Nanobody mutations against a NifU family protein

The target is a NifU family protein from Bacteria candidate phyla.

Target sequence: MATQAALDHALDELRPGFQADGFEIHVASIEAGDVVVVRIQHRPDACEECLIPDDMLTAMLETVMRRVAPEVAAVALEHETIDG

Starting nanobody, numbered sequentially rather than by an antibody scheme: QVQLVESGGGLVQPGGSLRLSCAASGFTFSDADMNWYRQVPGQGLEWVTSILDDGTANYADSVKGRFTVSRDNPKSTVSLQMNSLKPEDTGVYYCMAYEPYPPAKFHWGQGTQVTVSS

Every structure and binding effect here is a computer prediction, not a measurement.

The first mutant has glutamate in place of Asp33 in the nanobody's CDR1, and it ranks far worse than the starting design. Asp33 forms a salt bridge with target Arg67, whereas the mutant has no reliable binding mode. Since the charge is unchanged, the longer side chain may be the problem.

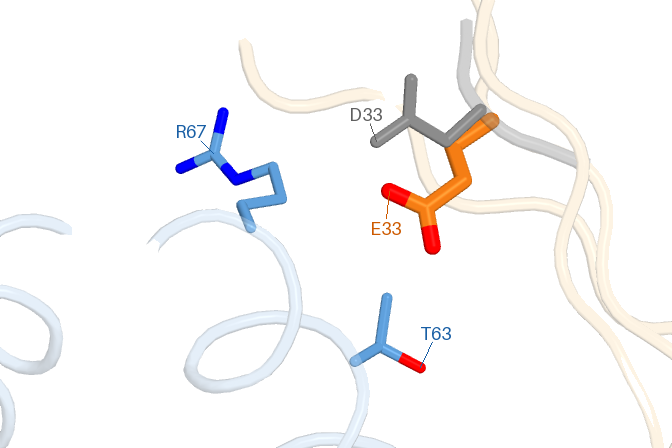
Glutamate (orange) in place of Asp33 (gray), with target Thr63 and Arg67 (blue). These views use one predicted model apiece and draw its polar contacts as dashes; the text counts only contacts that most of the models share.

Valine in place of Asn58 in CDR2 is predicted to boost binding greatly. Asparagine only grazes target Pro70, while valine rests against it, plausibly a better match for the nonpolar ring. Elsewhere, binder Met96 gains contact with target Ala59 and binder Tyr98 with target Arg67, while binder Tyr37 loses its hydrogen bond to target Thr63. This mutant becomes the parent, the design that receives mutations until another outranks it.

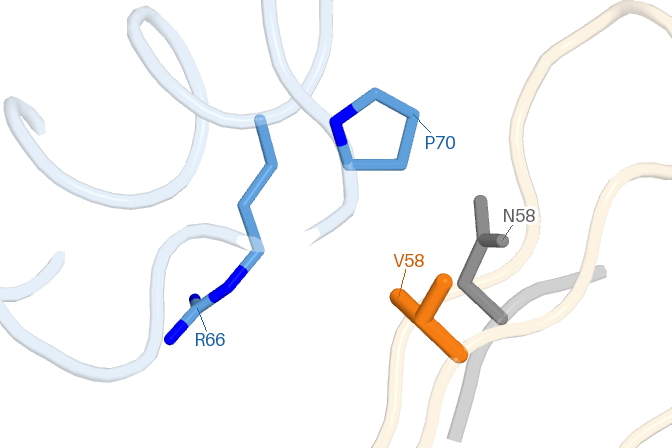
Valine in place of Asn58, with target Arg66 and Pro70.

Phenylalanine in place of Tyr98 in CDR3 ranks worse than the parent. The ring still lies against target Thr63 and Val64, but without the hydroxyl it loses a hydrogen bond to target Glu13 and contact with target Arg67. New contacts to Glu13 from binder Pro102 and the backbone of binder Ala104 apparently do not compensate.

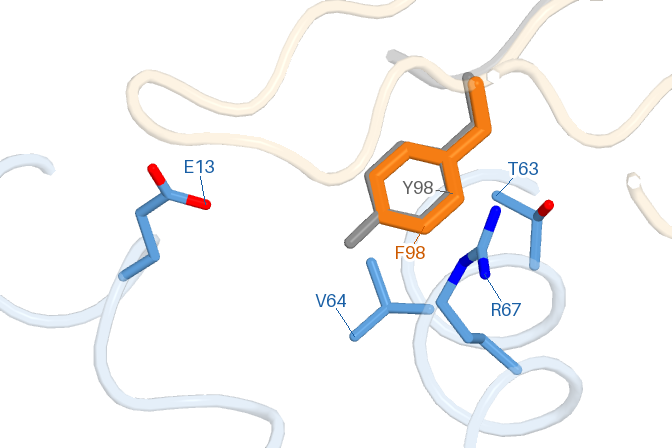
Phenylalanine in place of Tyr98, with target Glu13, Thr63, Val64 and Arg67.

With tyrosine in place of Val58 and leucine in place of Ala104 in CDR3, the next mutant underperforms badly in silico. Tyr58 still meets target Pro70, and Leu104 reaches target Leu14 as well as Glu13. However, binder Tyr98 lets go of target Glu13 and Arg67, and binder Met96 of target Ala59. Neither mutation can be blamed individually.

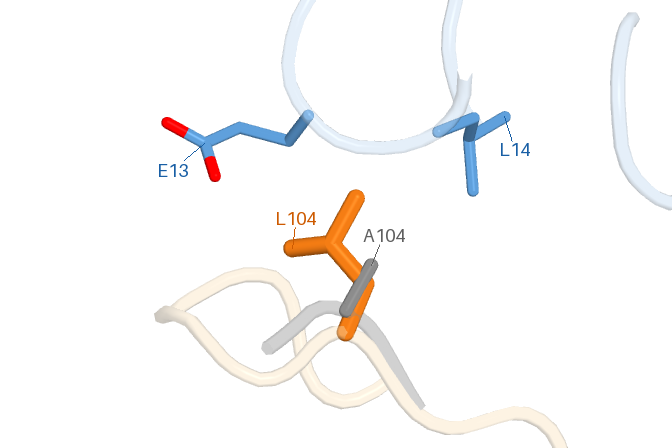
Leucine in place of Ala104, with target Glu13 and Leu14.

Isoleucine in place of Val58 plus methionine in place of Tyr98 is predicted to diminish binding sharply. Ile58 adds contact with target Arg66, but Met98 keeps only target Thr63 and Val64. The salt bridge from binder Asp53 to target Arg67 also disappears, so lost polar contacts may outweigh the extra packing.

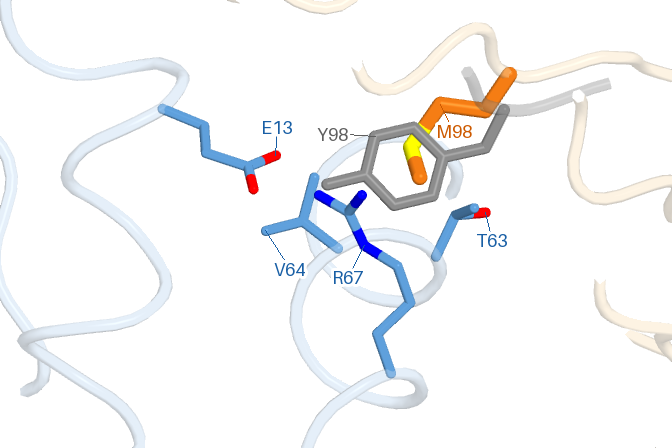
Methionine in place of Tyr98, with target Glu13, Thr63, Val64 and Arg67.

Phenylalanine in place of Tyr98, now with isoleucine in place of Pro103, ranks far worse. The complex cannot be modelled with confidence. Pro103 has no consistent target contact in the parent, so any contribution may come from its ring restraining CDR3.

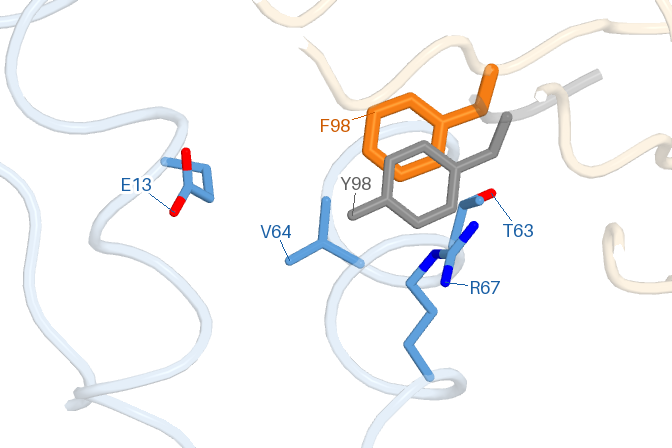
Phenylalanine in place of Tyr98, near target Glu13, Thr63, Val64 and Arg67.

On its own, leucine in place of Tyr98 underperforms heavily in silico. No dependable complex emerges, which suggests that a shorter, branched side chain cannot stand in for the flat ring against target Thr63 and Val64.

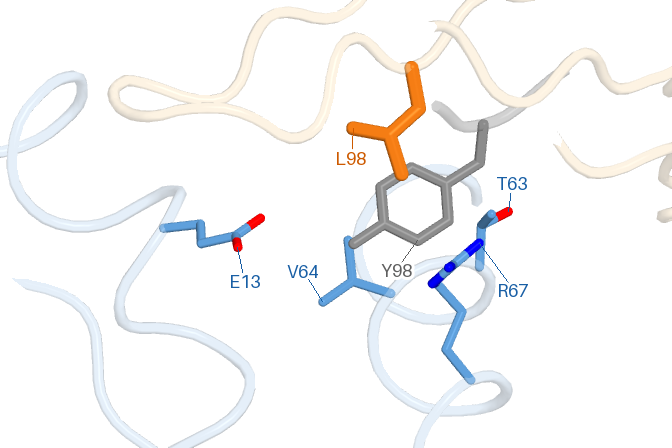
Leucine in place of Tyr98, with target Glu13, Thr63, Val64 and Arg67.

A mutant pairing serine in place of Val58 with phenylalanine in place of Tyr98 ranks far worse. Small, polar serine fails to hold target Pro70, Phe98 gives up target Glu13 and Arg67, and binder Met96 leaves target Ala59. The drop exceeds that for Phe98 alone, consistent with a need for nonpolar packing at position 58.

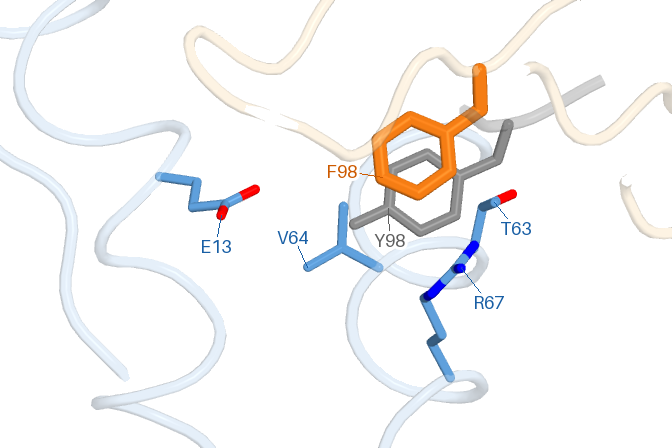
Phenylalanine in place of Tyr98, beside target Glu13, Thr63, Val64 and Arg67.

Lysine in place of Tyr98 together with isoleucine in place of Pro100 is predicted to diminish binding greatly. Both original residues lean on target Arg67, and the mutant's placement is uncertain. A positive charge near arginine or a loosened CDR3 could be responsible.

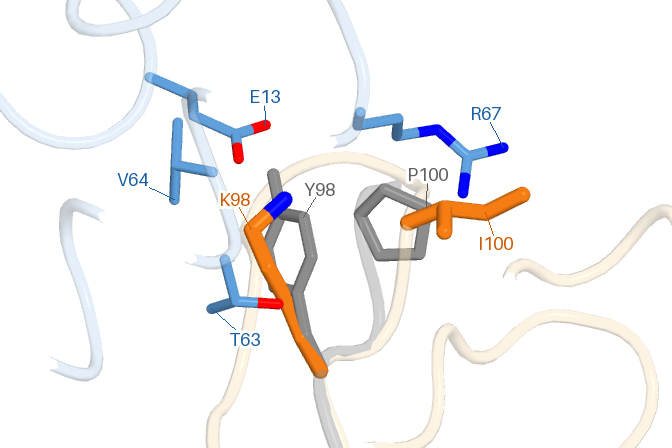
Lysine in place of Tyr98 and isoleucine in place of Pro100, overlaid on the parent's pose, with target Glu13, Thr63, Val64 and Arg67.

Threonine in place of Pro102 in CDR3 ranks far worse. Either residue only brushes target Glu13, so local contacts do not explain the result. Binder Tyr98 gains packing against that glutamate while binder Val58 loses target Pro70, hinting at a wider shift.

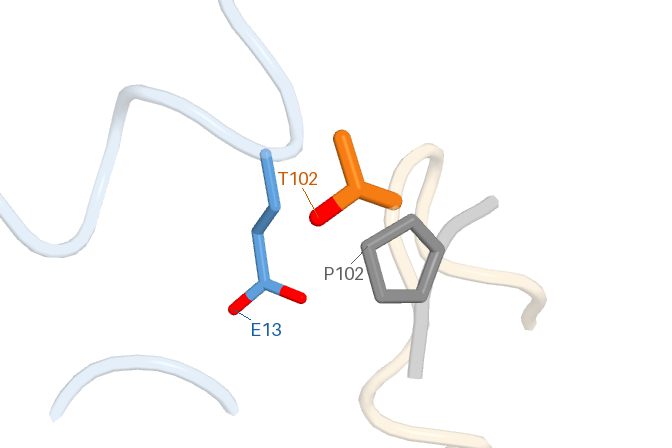
Threonine in place of Pro102, with target Glu13.

Phenylalanine in place of Tyr98 combined with leucine in place of Ala104 outperforms the parent in silico. Phe98 keeps target Thr63 and Val64, Leu104 spans target Glu13 and Leu14, and binder Pro102 settles against Glu13. Because Phe98 alone ranks worse, leucine makes the difference here, probably through its longer hydrophobic reach. Its poor showing alongside Tyr58 and Tyr98 suggests that context matters. This mutant, retaining Val58, is the new parent.

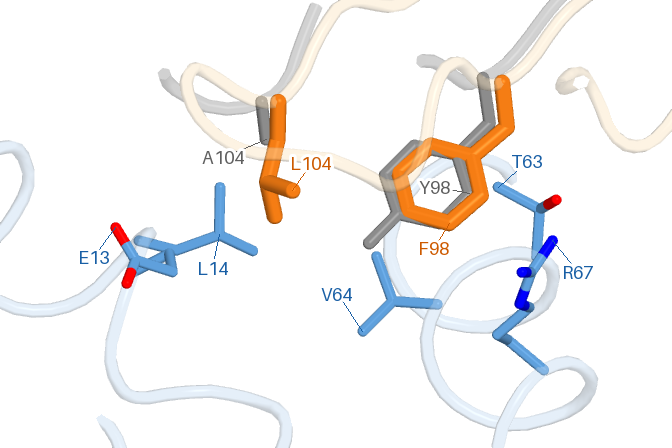
Phenylalanine in place of Tyr98 and leucine in place of Ala104, with target Glu13, Leu14, Thr63, Val64 and Arg67.

Methionine in place of Asp53 in CDR2, with isoleucine in place of Met96 in CDR3, is predicted to diminish binding steeply. Neutral Met53 cannot form the salt bridge to target Arg67, and the shorter Ile96 loses target Ala59 and Thr63. Binder Trp108 also parts from Ala59. Either mutation could account for the drop.

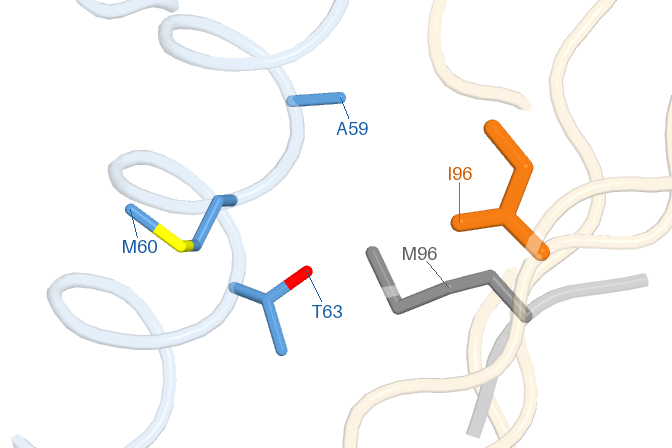
Isoleucine in place of Met96, with target Ala59, Met60 and Thr63.

With lysine in place of Thr56 in CDR2, the design ranks worse. Lysine lies against target Pro70, which threonine hardly reaches, so the contacts offer no explanation. One possibility is that positive charge is unwelcome near target Arg66 and Arg67.

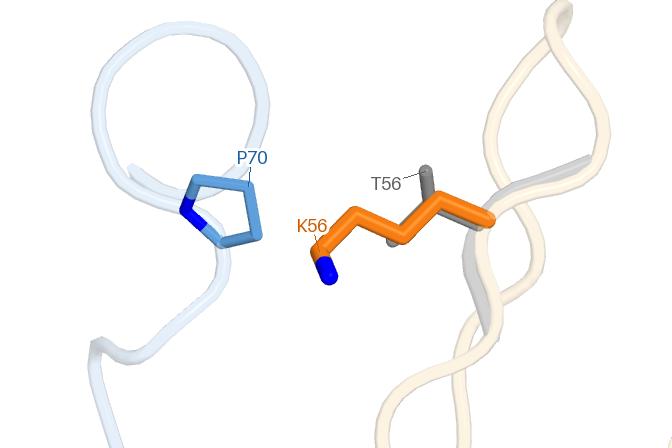
Lysine in place of Thr56, with target Pro70.

Glutamate in place of Pro100 and tyrosine in place of Phe106, both in CDR3, give a mutant that underperforms severely in silico. It finds no convincing position on the target. In the parent, Pro100 meets target Arg67, and Phe106 covers target Met60, Thr63 and Val64. Losing proline's rigidity or pushing a hydroxyl into that largely nonpolar patch might be costly.

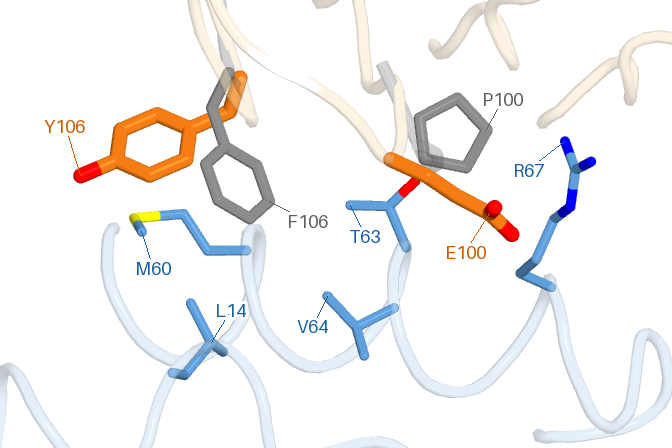
Glutamate in place of Pro100 and tyrosine in place of Phe106, overlaid on the parent's pose, with target Leu14, Met60, Thr63, Val64 and Arg67.

Threonine in place of Asp53 plus isoleucine in place of Val58 ranks far worse. The modelled complex is too uncertain to read. Threonine lacks the charge that pairs with target Arg67, a likely cost, although extra bulk beside target Pro70 may contribute.

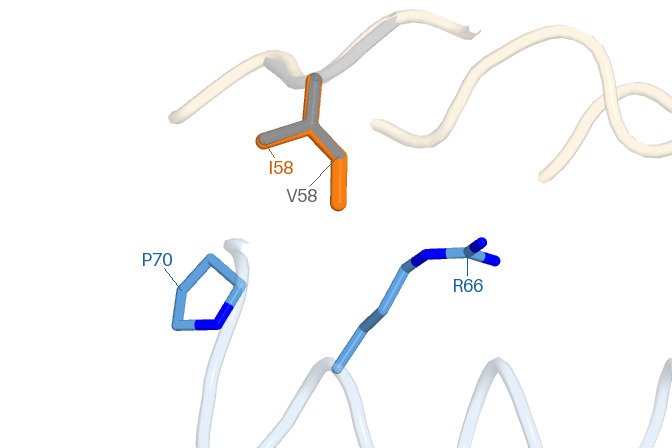
Isoleucine in place of Val58, overlaid on the parent's pose, with target Arg66 and Pro70.

Methionine in place of Pro102 is predicted to diminish binding greatly. Proline sits against target Glu13 in this parent, and the mutant has no reliable binding mode. With threonine also faring poorly here, proline's constraint on the loop may be what counts.

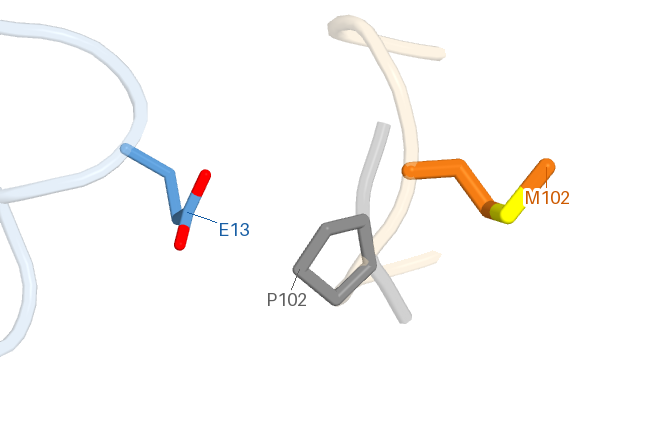
Methionine in place of Pro102, overlaid on the parent's pose, with target Glu13.

Proline in place of Asp53 underperforms by a wide margin in silico, yielding no trustworthy complex. It removes a charged partner for target Arg67 and may also distort the CDR2 backbone.

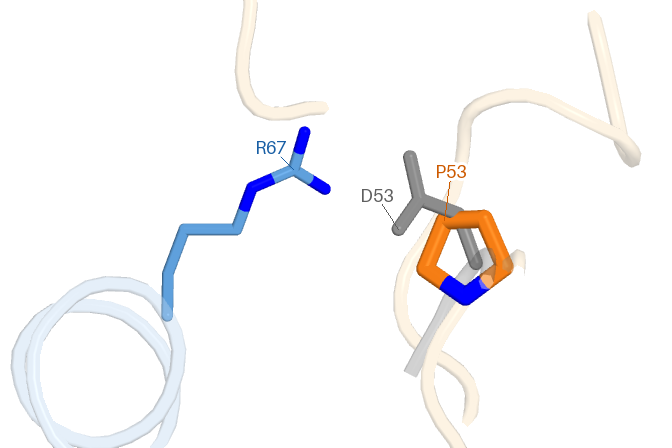
Proline in place of Asp53, overlaid on the parent's pose, with target Arg67.

Asparagine in place of Val58 and tyrosine in place of Phe98 restore two starting residues, and the mutant ranks far worse. Tyr98 still covers target Thr63 and Val64, but Asn58 scarcely reaches target Pro70, which binder Leu52 also releases. Binder Met96 loses target Ala59, and the hydrogen bond to target Thr63 passes from binder Asn35 to binder Tyr37. Leu104, the only mutation left, is evidently not enough alone.

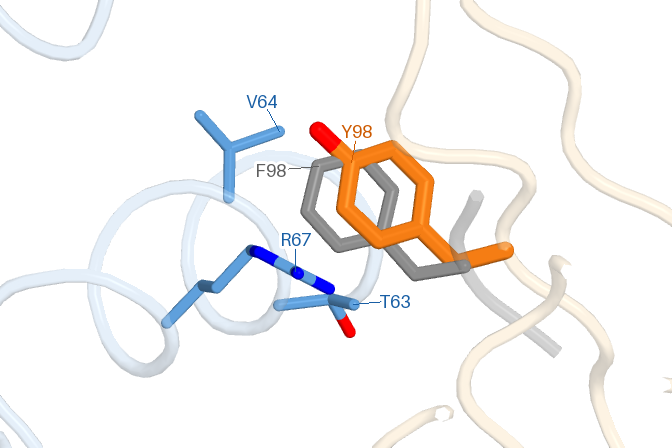
Tyrosine in place of Phe98, with target Thr63, Val64 and Arg67.

The best design overall carries valine in place of Asn58, phenylalanine in place of Tyr98 and leucine in place of Ala104. It ranks far better than the start, and its interface is predicted with confidence.

Final sequence: QVQLVESGGGLVQPGGSLRLSCAASGFTFSDADMNWYRQVPGQGLEWVTSILDDGTAVYADSVKGRFTVSRDNPKSTVSLQMNSLKPEDTGVYYCMAFEPYPPLKFHWGQGTQVTVSS

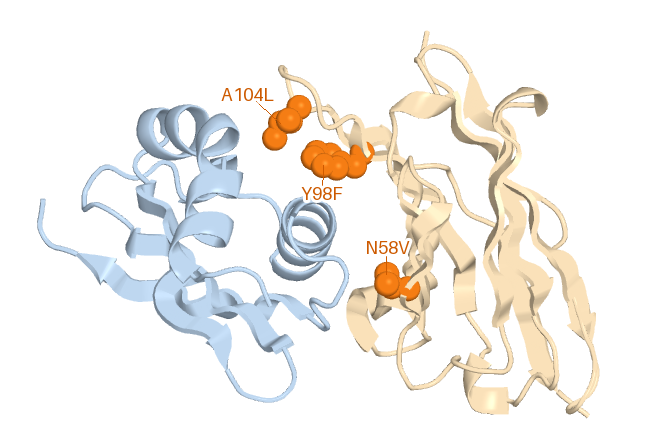
The final complex, with the target pale blue, the binder pale orange and the mutated side chains as orange spheres.

The predictions favor a binder that covers the target's helical surface around Ala59, Met60, Thr63 and Val64 with hydrophobic side chains: Met96, Phe106 and an aromatic ring at 98, supported by framework Tyr37 and Trp108. They favor compact, nonpolar valine at binder position 58 against target Pro70, the clearest single gain. Leucine at 104, reaching target Leu14, is favored in combination with binder Val58 and Phe98.

They also favor keeping the binder's short, acidic Asp33 and Asp53 on target Arg67, and the CDR3 prolines, of which only Pro102 is tested alone. Changes to avoid in the binder include lengthening Asp33, removing the charge at 53, placing a small polar residue at 58 or a nonaromatic one at 98, and adding lysine at 56.